# Designing a minibinder against a DUF1080 domain

An aspartate sits in a loop of the target, just after a proline, offering a binder both a negative charge and a surface to lean against. The target is a DUF1080 domain-containing protein from Spirosomataceae, and the binder is a helical design of 77 residues.

Target sequence: MHGLLILGLFARFFFGFSNDPHPAQSDWIWLFDGTNTSQWISAKSTDFPKEGWSIENKTLVANKGGDKSKRGGDLVSRQKFRNFDLRFEFKLTPGANSGLKYFVKKYPDGAWLGCEYQIIDDQGNKDIAGDKDDKRRTAGLYELFAPSARKLKPIGQWNEGRIVVNGKHVEHWLNGVKVVEYERGDERFNAAKAQSKFKSVEDFGVMDEGFLLLQDHGDESAFRQIRIRELPPTP

Starting binder: MSRESRELDERIEDLLAQLRRAVEAGDEEGIERIIARFNALFDEREDNDDSDEAEEFIDGIREEIRVELNEFRRRQR

Folding the sequences together gives this model.
Amino acid sequence: MHGLLILGLFARFFFGFSNDPHPAQSDWIWLFDGTNTSQWISAKSTDFPKEGWSIENKTLVANKGGDKSKRGGDLVSRQKFRNFDLRFEFKLTPGANSGLKYFVKKYPDGAWLGCEYQIIDDQGNKDIAGDKDDKRRTAGLYELFAPSARKLKPIGQWNEGRIVVNGKHVEHWLNGVKVVEYERGDERFNAAKAQSKFKSVEDFGVMDEGFLLLQDHGDESAFRQIRIRELPPTP
Amino acid sequence: MSRESRELDERIEDLLAQLRRAVEAGDEEGIERIIARFNALFDEREDNDDSDEAEEFIDGIREEIRVELNEFRRRQR
Repeated sequence: MHGLLILGLFARFFFGFSNDPHPAQSDWIWLFDGTNTSQWISAKSTDFPKEGWSIENKTLVANKGGDKSKRGGDLVSRQKFRNFDLRFEFKLTPGANSGLKYFVKKYPDGAWLGCEYQIIDDQGNKDIAGDKDDKRRTAGLYELFAPSARKLKPIGQWNEGRIVVNGKHVEHWLNGVKVVEYERGDERFNAAKAQSKFKSVEDFGVMDEGFLLLQDHGDESAFRQIRIRELPPTP
Repeated sequence: MSRESRELDERIEDLLAQLRRAVEAGDEEGIERIIARFNALFDEREDNDDSDEAEEFIDGIREEIRVELNEFRRRQR
């Protein structure tokens, strides 16, 4: 009996944790893998919405056909995240507006607010008309920082989005290109916030952890392959 | 401005006045009840009008609420 237990422990040390070639794959949390919505609840309730969001061909679809009469509301993650590598794919219909928010919480005024990876039809949505400094463009930090040079796919095609958070350091990626980089709570961030619609949100974007949110703006949009890897604390 | 719009504006101003008084009194439970009433009005407005203009109006009122709540938090310190 003792020999078998010792042998089992010894075998684990031989193949174990010091050089496992798969920790990145085993470390991923699938927030949407094509069927499982268990991480997502409606911002309006405590469950995944019964209307407004659907699953089609392993794709999570908001407002299919553009029908705004049955909106399910924003989707909010059940757990909070701190340091992470978040990867997702998104597709828009003409004129559509959506977004993926992070460091989200529900504020006492009832709003769900956080930093936003903007997802919008840059050419067809009305919100672009007043966007003189490009702070409302896809993959930008909504209201704060315009994205740099982008390889945006045509409407109706899939884009690959990525958000990396290492402590205060944040990056937005679009189709393999880093398009936003910022430090949460530094002078540049605080100046941009002060000039934004978030000026009165005192802890905006500077909390240690927060929820994720998929925005329902009433337009048809689609998400797939949503996965997150928690990162170790950075010195 | 329509009759419904004027009536909504008057209800909103009354709730904001109630909120300011609750903040001055340090009445946290009263604040929570008043916020719940605001959100009920916002839901009613969204059910009747989902335009961008209605959304901006609600966002503006939420900003005013947030300013009052920031004042409450400052007084608790």

The binder starts out with its third helix lying across the target's Asp109 and a second loop, from Lys197 to Glu202. Each candidate is made from the best design so far, called the parent, and compared with it. Every structure here, and every gain, loss or tie, is a computational estimate rather than a measurement.

1. What happens when I35S in helix 2 is combined with R66L and R74L in helix 3? Prediction: affinity is far lower, and the candidate cannot be placed reliably on the target. In the parent, Ile35 rests against the target's Asp109. Binder Arg66 forms a salt bridge with that aspartate, hydrogen bonds to Ser200 and lies against Ser200 and Val201, while Arg74 has no lasting contact. Leucine cannot supply the polar interactions of Arg66, a plausible cause, though the mutations are not separated here.

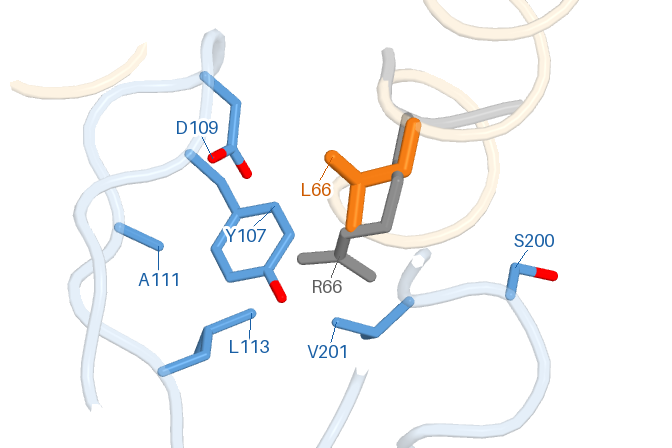
R66L near Asp109, Ser200 and Val201, with the old side chain in gray, the new one in orange and target residues in blue. Each close-up shows one of several predicted models, with close polar atoms joined by dashes; the description keeps to bonds found in a majority of the models.

2. What does E55Q do in helix 3? Prediction: affinity is essentially unchanged, and the parent stays. Binder Glu55 only grazes the target's His217, and the neutral glutamine finds no regular partner. The charge seems to contribute little in this parent.

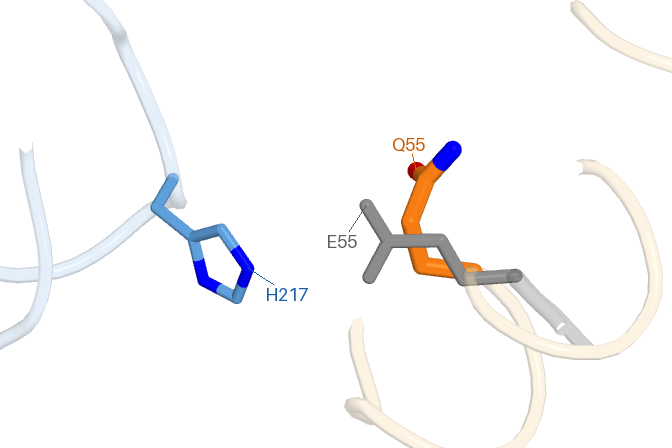
E55Q beside the target's His217.

3. How do R62D, I65V, R66I and L69A fare together along helix 3? Prediction: the candidate binds much worse, with no dependable bound structure. In the parent, Arg62 leans on the target's Ala111, Ile65 on Asp109, and Leu69 on Pro108 and Asp109. The mutations shrink these side chains, remove the Arg66 salt bridge and put a negative charge near the acidic Asp109. Any of these could contribute.

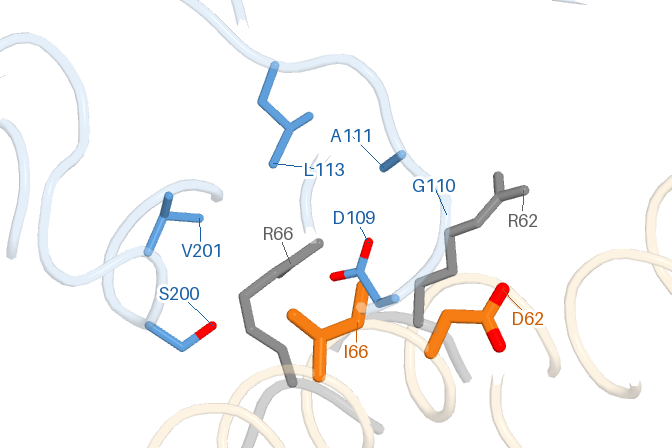
R66I and R62D laid onto the parent's pose, near the target's Asp109, Ala111 and Ser200.

4. And R62P by itself? Prediction: it hurts greatly, leaving the binding position uncertain. Proline cannot reach toward the target's Ala111 as arginine does. It also lacks the backbone NH that a helix needs, so the damage may come from distorting helix 3 as well as from the lost contact.

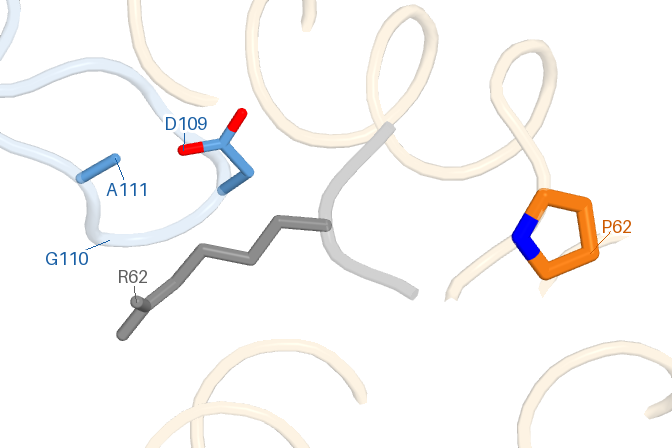
R62P laid onto the parent's pose, beside the target's Asp109, Gly110 and Ala111.

5. What is the effect of I35K in helix 2? Prediction: affinity is lower, so the parent stays. The lysine gives up isoleucine's packing against the target's Asp109 for a hydrogen bond to the backbone of Pro108. Binder Asn70 also loses touch with the target's Glu202. A hydrogen bond from a flexible side chain apparently does not repay the lost packing.

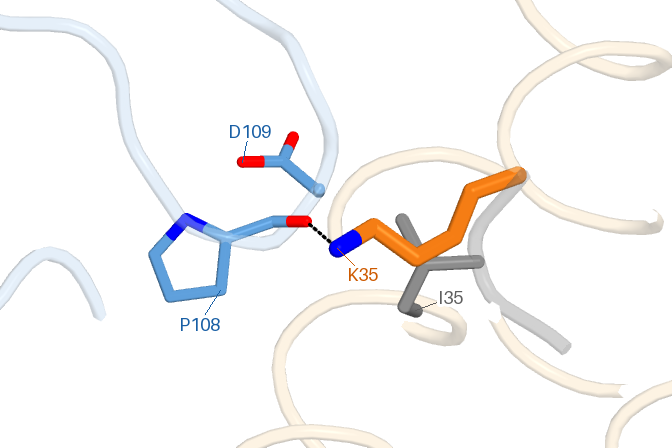
I35K beside the target's Pro108 and Asp109.

6. How does E63D affect helix 3? Prediction: the candidate binds better and becomes the parent. Glu63 only brushes the target's Lys197, Lys199 and Ser200, whereas the shorter aspartate hydrogen bonds to Ser200. Elsewhere, binder Asn39 gains a hydrogen bond to the backbone of the target's Asp109, and Arg62 gains a salt bridge to its side chain. The same charge on a shorter arm may let the helix settle more snugly.

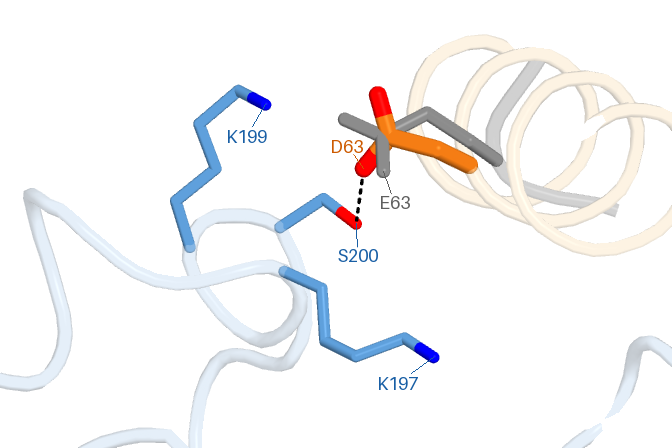
E63D with the target's Lys197, Lys199 and Ser200.

7. What comes of E10R and E13N in helix 1, E29A in helix 2 and D50W in the following loop? Prediction: affinity is higher, and all four are carried forward. Only position 50 contacts the target, trading aspartate's salt bridge with Lys68 for tryptophan's packing against Ser69. Binder Ile35 and Asn39 shift from the target's Asp109 to Pro108, while Arg62 gains packing against Asp109 and Leu69 loses it. The new aromatic surface or the reduced negative charge could matter, but no mutation can be credited alone.

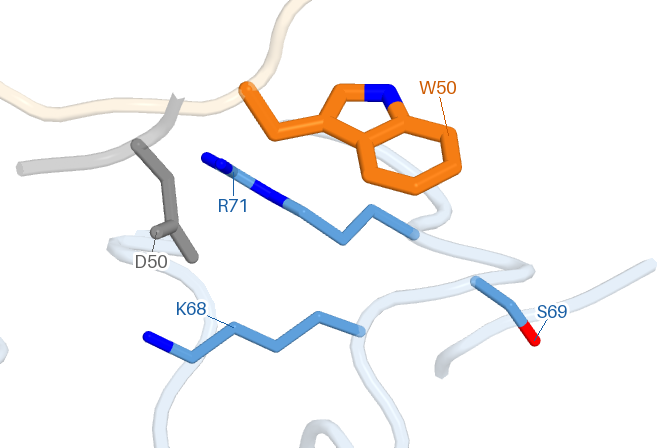
D50W with the target's Lys68, Ser69 and Arg71.

8. What about D47E in helix 2? Prediction: it hurts, and is not kept. Neither side chain has a steady partner on the target. Binder Ile35 loses its contact with the target's Pro108, but the contacts do not explain how a distant mutation would cause that.

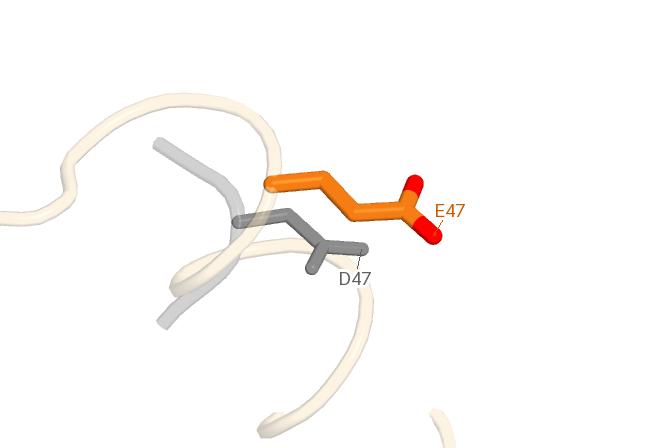
D47E, with no target residue close enough to be drawn.

9. How does the design respond to F42L in helix 2? Prediction: affinity rises, making this the new parent. Phenylalanine and leucine both just skim the target's Asp109, so the contacts offer no explanation. The smaller hydrophobic side chain may simply fit better between the binder's helices.

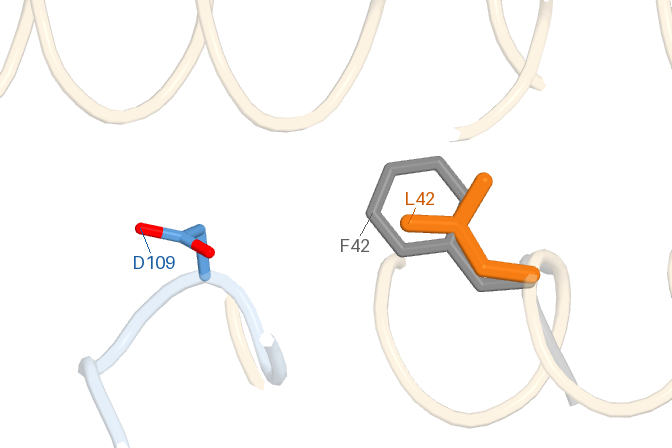
F42L near the target's Asp109.

10. What follows from N39W in helix 2 with D63H, R66H and N70H in helix 3? Prediction: binding is far worse, and no convincing complex emerges. In the parent, Asn39 hydrogen bonds to the backbone of the target's Pro108, Asp63 and Arg66 to Ser200, and Asn70 to the backbone of Ser200. Rigid rings probably cannot reproduce this geometry, and the mostly neutral histidine is a poor substitute in the Arg66 salt bridge.

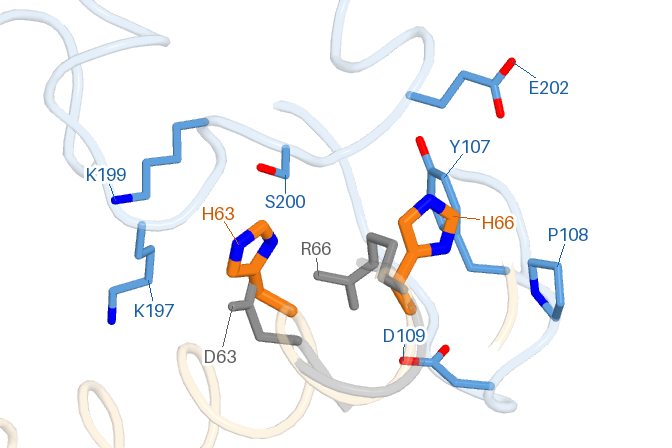
R66H and D63H near the target's Asp109, Lys197, Ser200 and Glu202.

11. What does D9N in helix 1 do alongside F38M and D47E in helix 2? Prediction: the set helps, and all three pass to the new parent. None of these positions holds a contact with the target before or after, so the cause is unclear. D47E alone is predicted to hurt an earlier parent, so it may be a passenger here, or its effect may depend on its surroundings.

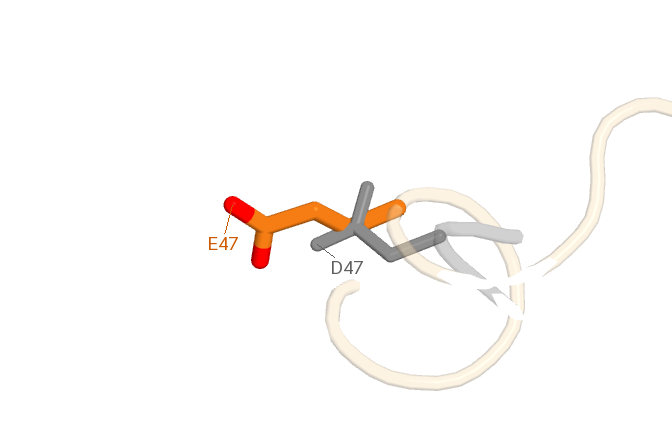
D47E, shown without target residues because none lies near enough.

12. Where does R66N alone leave the design? Prediction: affinity is far lower. Asparagine still hydrogen bonds to the target's Asp109 and touches Asp109 and Ser200, but the salt bridge, the hydrogen bond to Ser200 and the contact with Val201 disappear. Binder Arg62 also loses contact with the target's Gly110, and Asn70 with Glu202. New contacts from binder Asp59 to Lys197 and Arg73 to Glu202 do not compensate. This isolates position 66, suggesting that it needs arginine's reach and charge to tie the two target loops together.

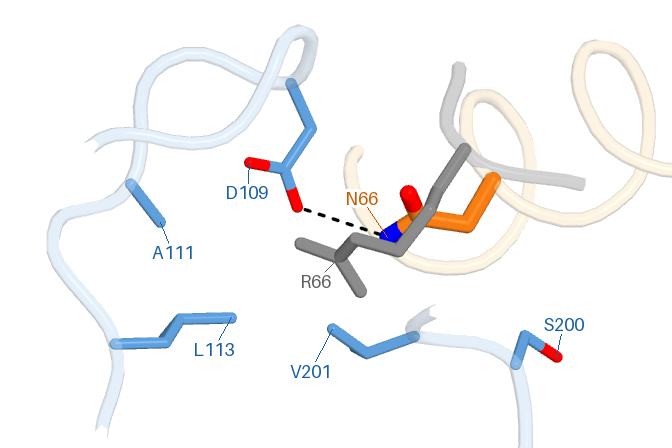
R66N among the target's Asp109, Ala111, Leu113, Ser200 and Val201.

13. How does E46R in helix 2 fare with E55D, V67D and N70K in helix 3? Prediction: it is a large setback, with no trustworthy docking. In this parent, Glu46 forms a salt bridge with the target's Lys44, and Glu55 hydrogen bonds to His217. Reversing the first charge could cause repulsion, and shortening the second side chain could break its bond. The candidate also replaces Asn70, which grips the target's Ser200 backbone, and puts a charge in place of Val67 at the edge of Ser200. The blame cannot be divided.

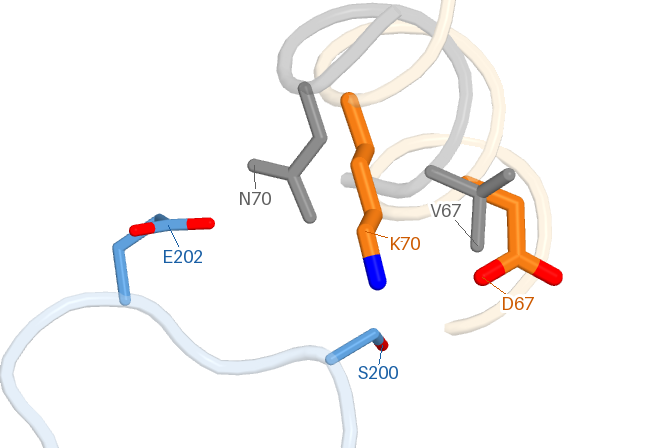
N70K and V67D with the target's Ser200 and Glu202.

14. What does N39D change in helix 2? Prediction: the candidate binds much worse. Asn39 hydrogen bonds to the backbone of the target's Pro108, while aspartate makes only glancing contact with Asp109 and Gly110. Binder Arg62 loses its packing against Asp109, and gains elsewhere, including a salt bridge from Glu46 to the target's Arg71, do not offset the losses. The likely reason is that aspartate cannot donate a hydrogen bond to a backbone carbonyl, and brings a negative charge close to Asp109.

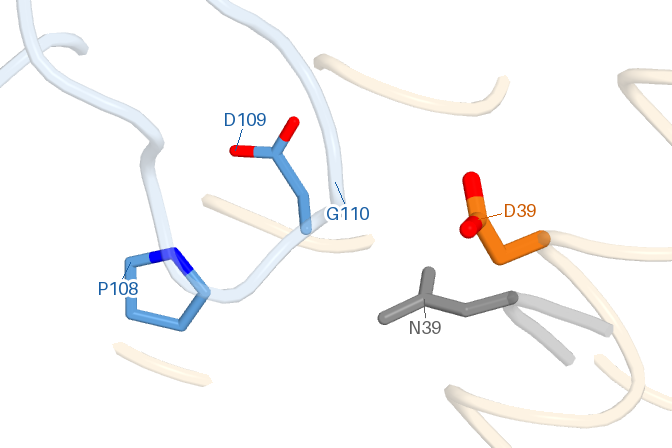
N39D beside the target's Pro108, Asp109 and Gly110.

15. What happens with W50H in the loop before helix 3? Prediction: affinity stays about level, and tryptophan is retained. In this parent Trp50 lies against the target's Arg71, and histidine does the same. Flat rings pair well with arginine's planar end, and the smaller ring seems sufficient.

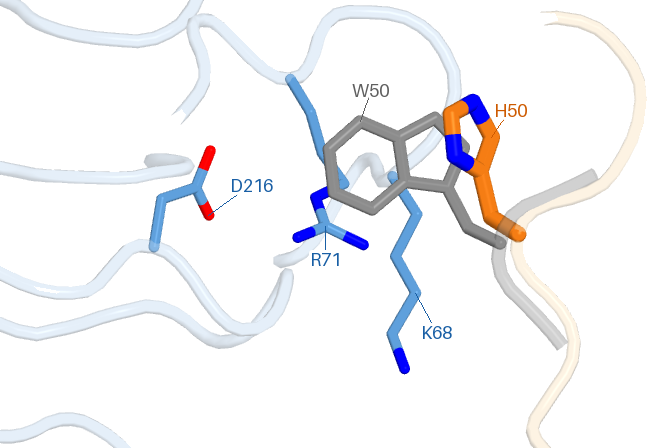
W50H with the target's Lys68, Arg71 and Asp216.

16. What is the result of E46D in helix 2 with E55K, I65L and R66K in helix 3? Prediction: affinity falls sharply, and the bound arrangement is unresolved. Three mutations look conservative, but Asp46 has less reach toward the target's Lys44, and Leu65 presents a different shape to Asp109. Lys66 keeps the charge without arginine's broad hydrogen-bonding group, while Lys55 reverses the charge facing the target's His217. These effects cannot be told apart.

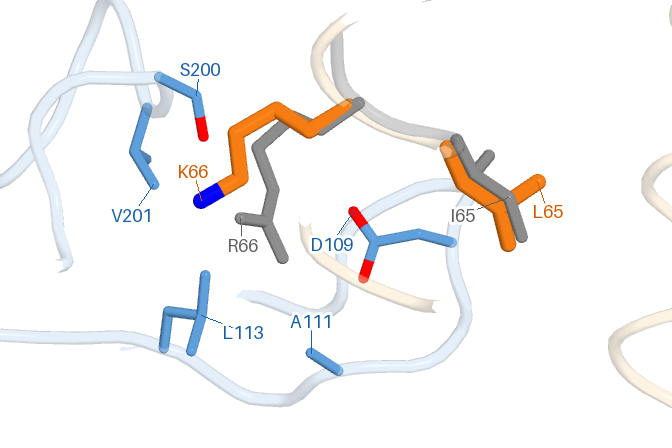
R66K and I65L laid onto the parent's pose, near the target's Asp109, Ser200 and Val201.

The best design overall is candidate 11, which carries D9N, E10R, E13N, E29A, F38M, F42L, D47E, D50W and E63D. It is predicted to bind far better than the starting design, and its interface is modelled with confidence.

Final binder: MSRESRELNRRINDLLAQLRRAVEAGDEAGIERIIARMNALLDEREENDWSDEAEEFIDGIRDEIRVELNEFRRRQR

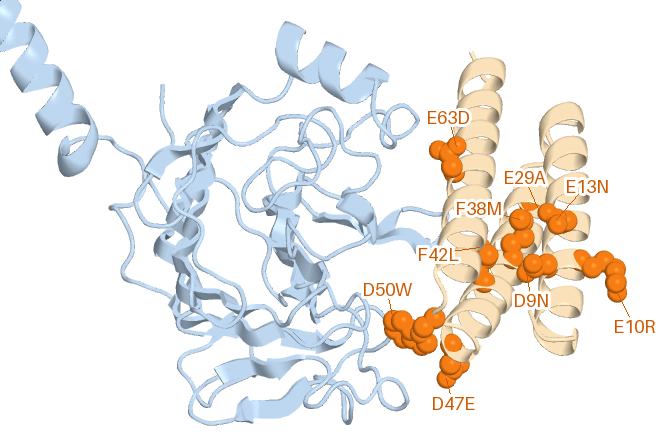
The final complex, with the target in pale blue, the binder in pale orange and side chains that differ from the start as orange spheres.

The predictions favor a binder that links the target's Asp109 and Ser200 loops. At the center they favor Arg66, which reaches both, and an intact helix around Arg62. Binder position 39 suits a neutral hydrogen-bond donor facing the target's Pro108 backbone, and position 63 suits a short aspartate facing Ser200. Binder Ile65 and Leu69 supply hydrophobic packing against Asp109 and Pro108, and Asn70 holds the Ser200 backbone, though these three are only tested in groups.

At the rim, the modelled interface pairs binder Glu46 with Lys44, Asp52 with Lys126 and Glu55 with His217, and either tryptophan or histidine at position 50 suits the target's Arg71. The predictions argue against replacing Arg66, and against proline at binder position 62, aspartate at 39 and lysine at 35.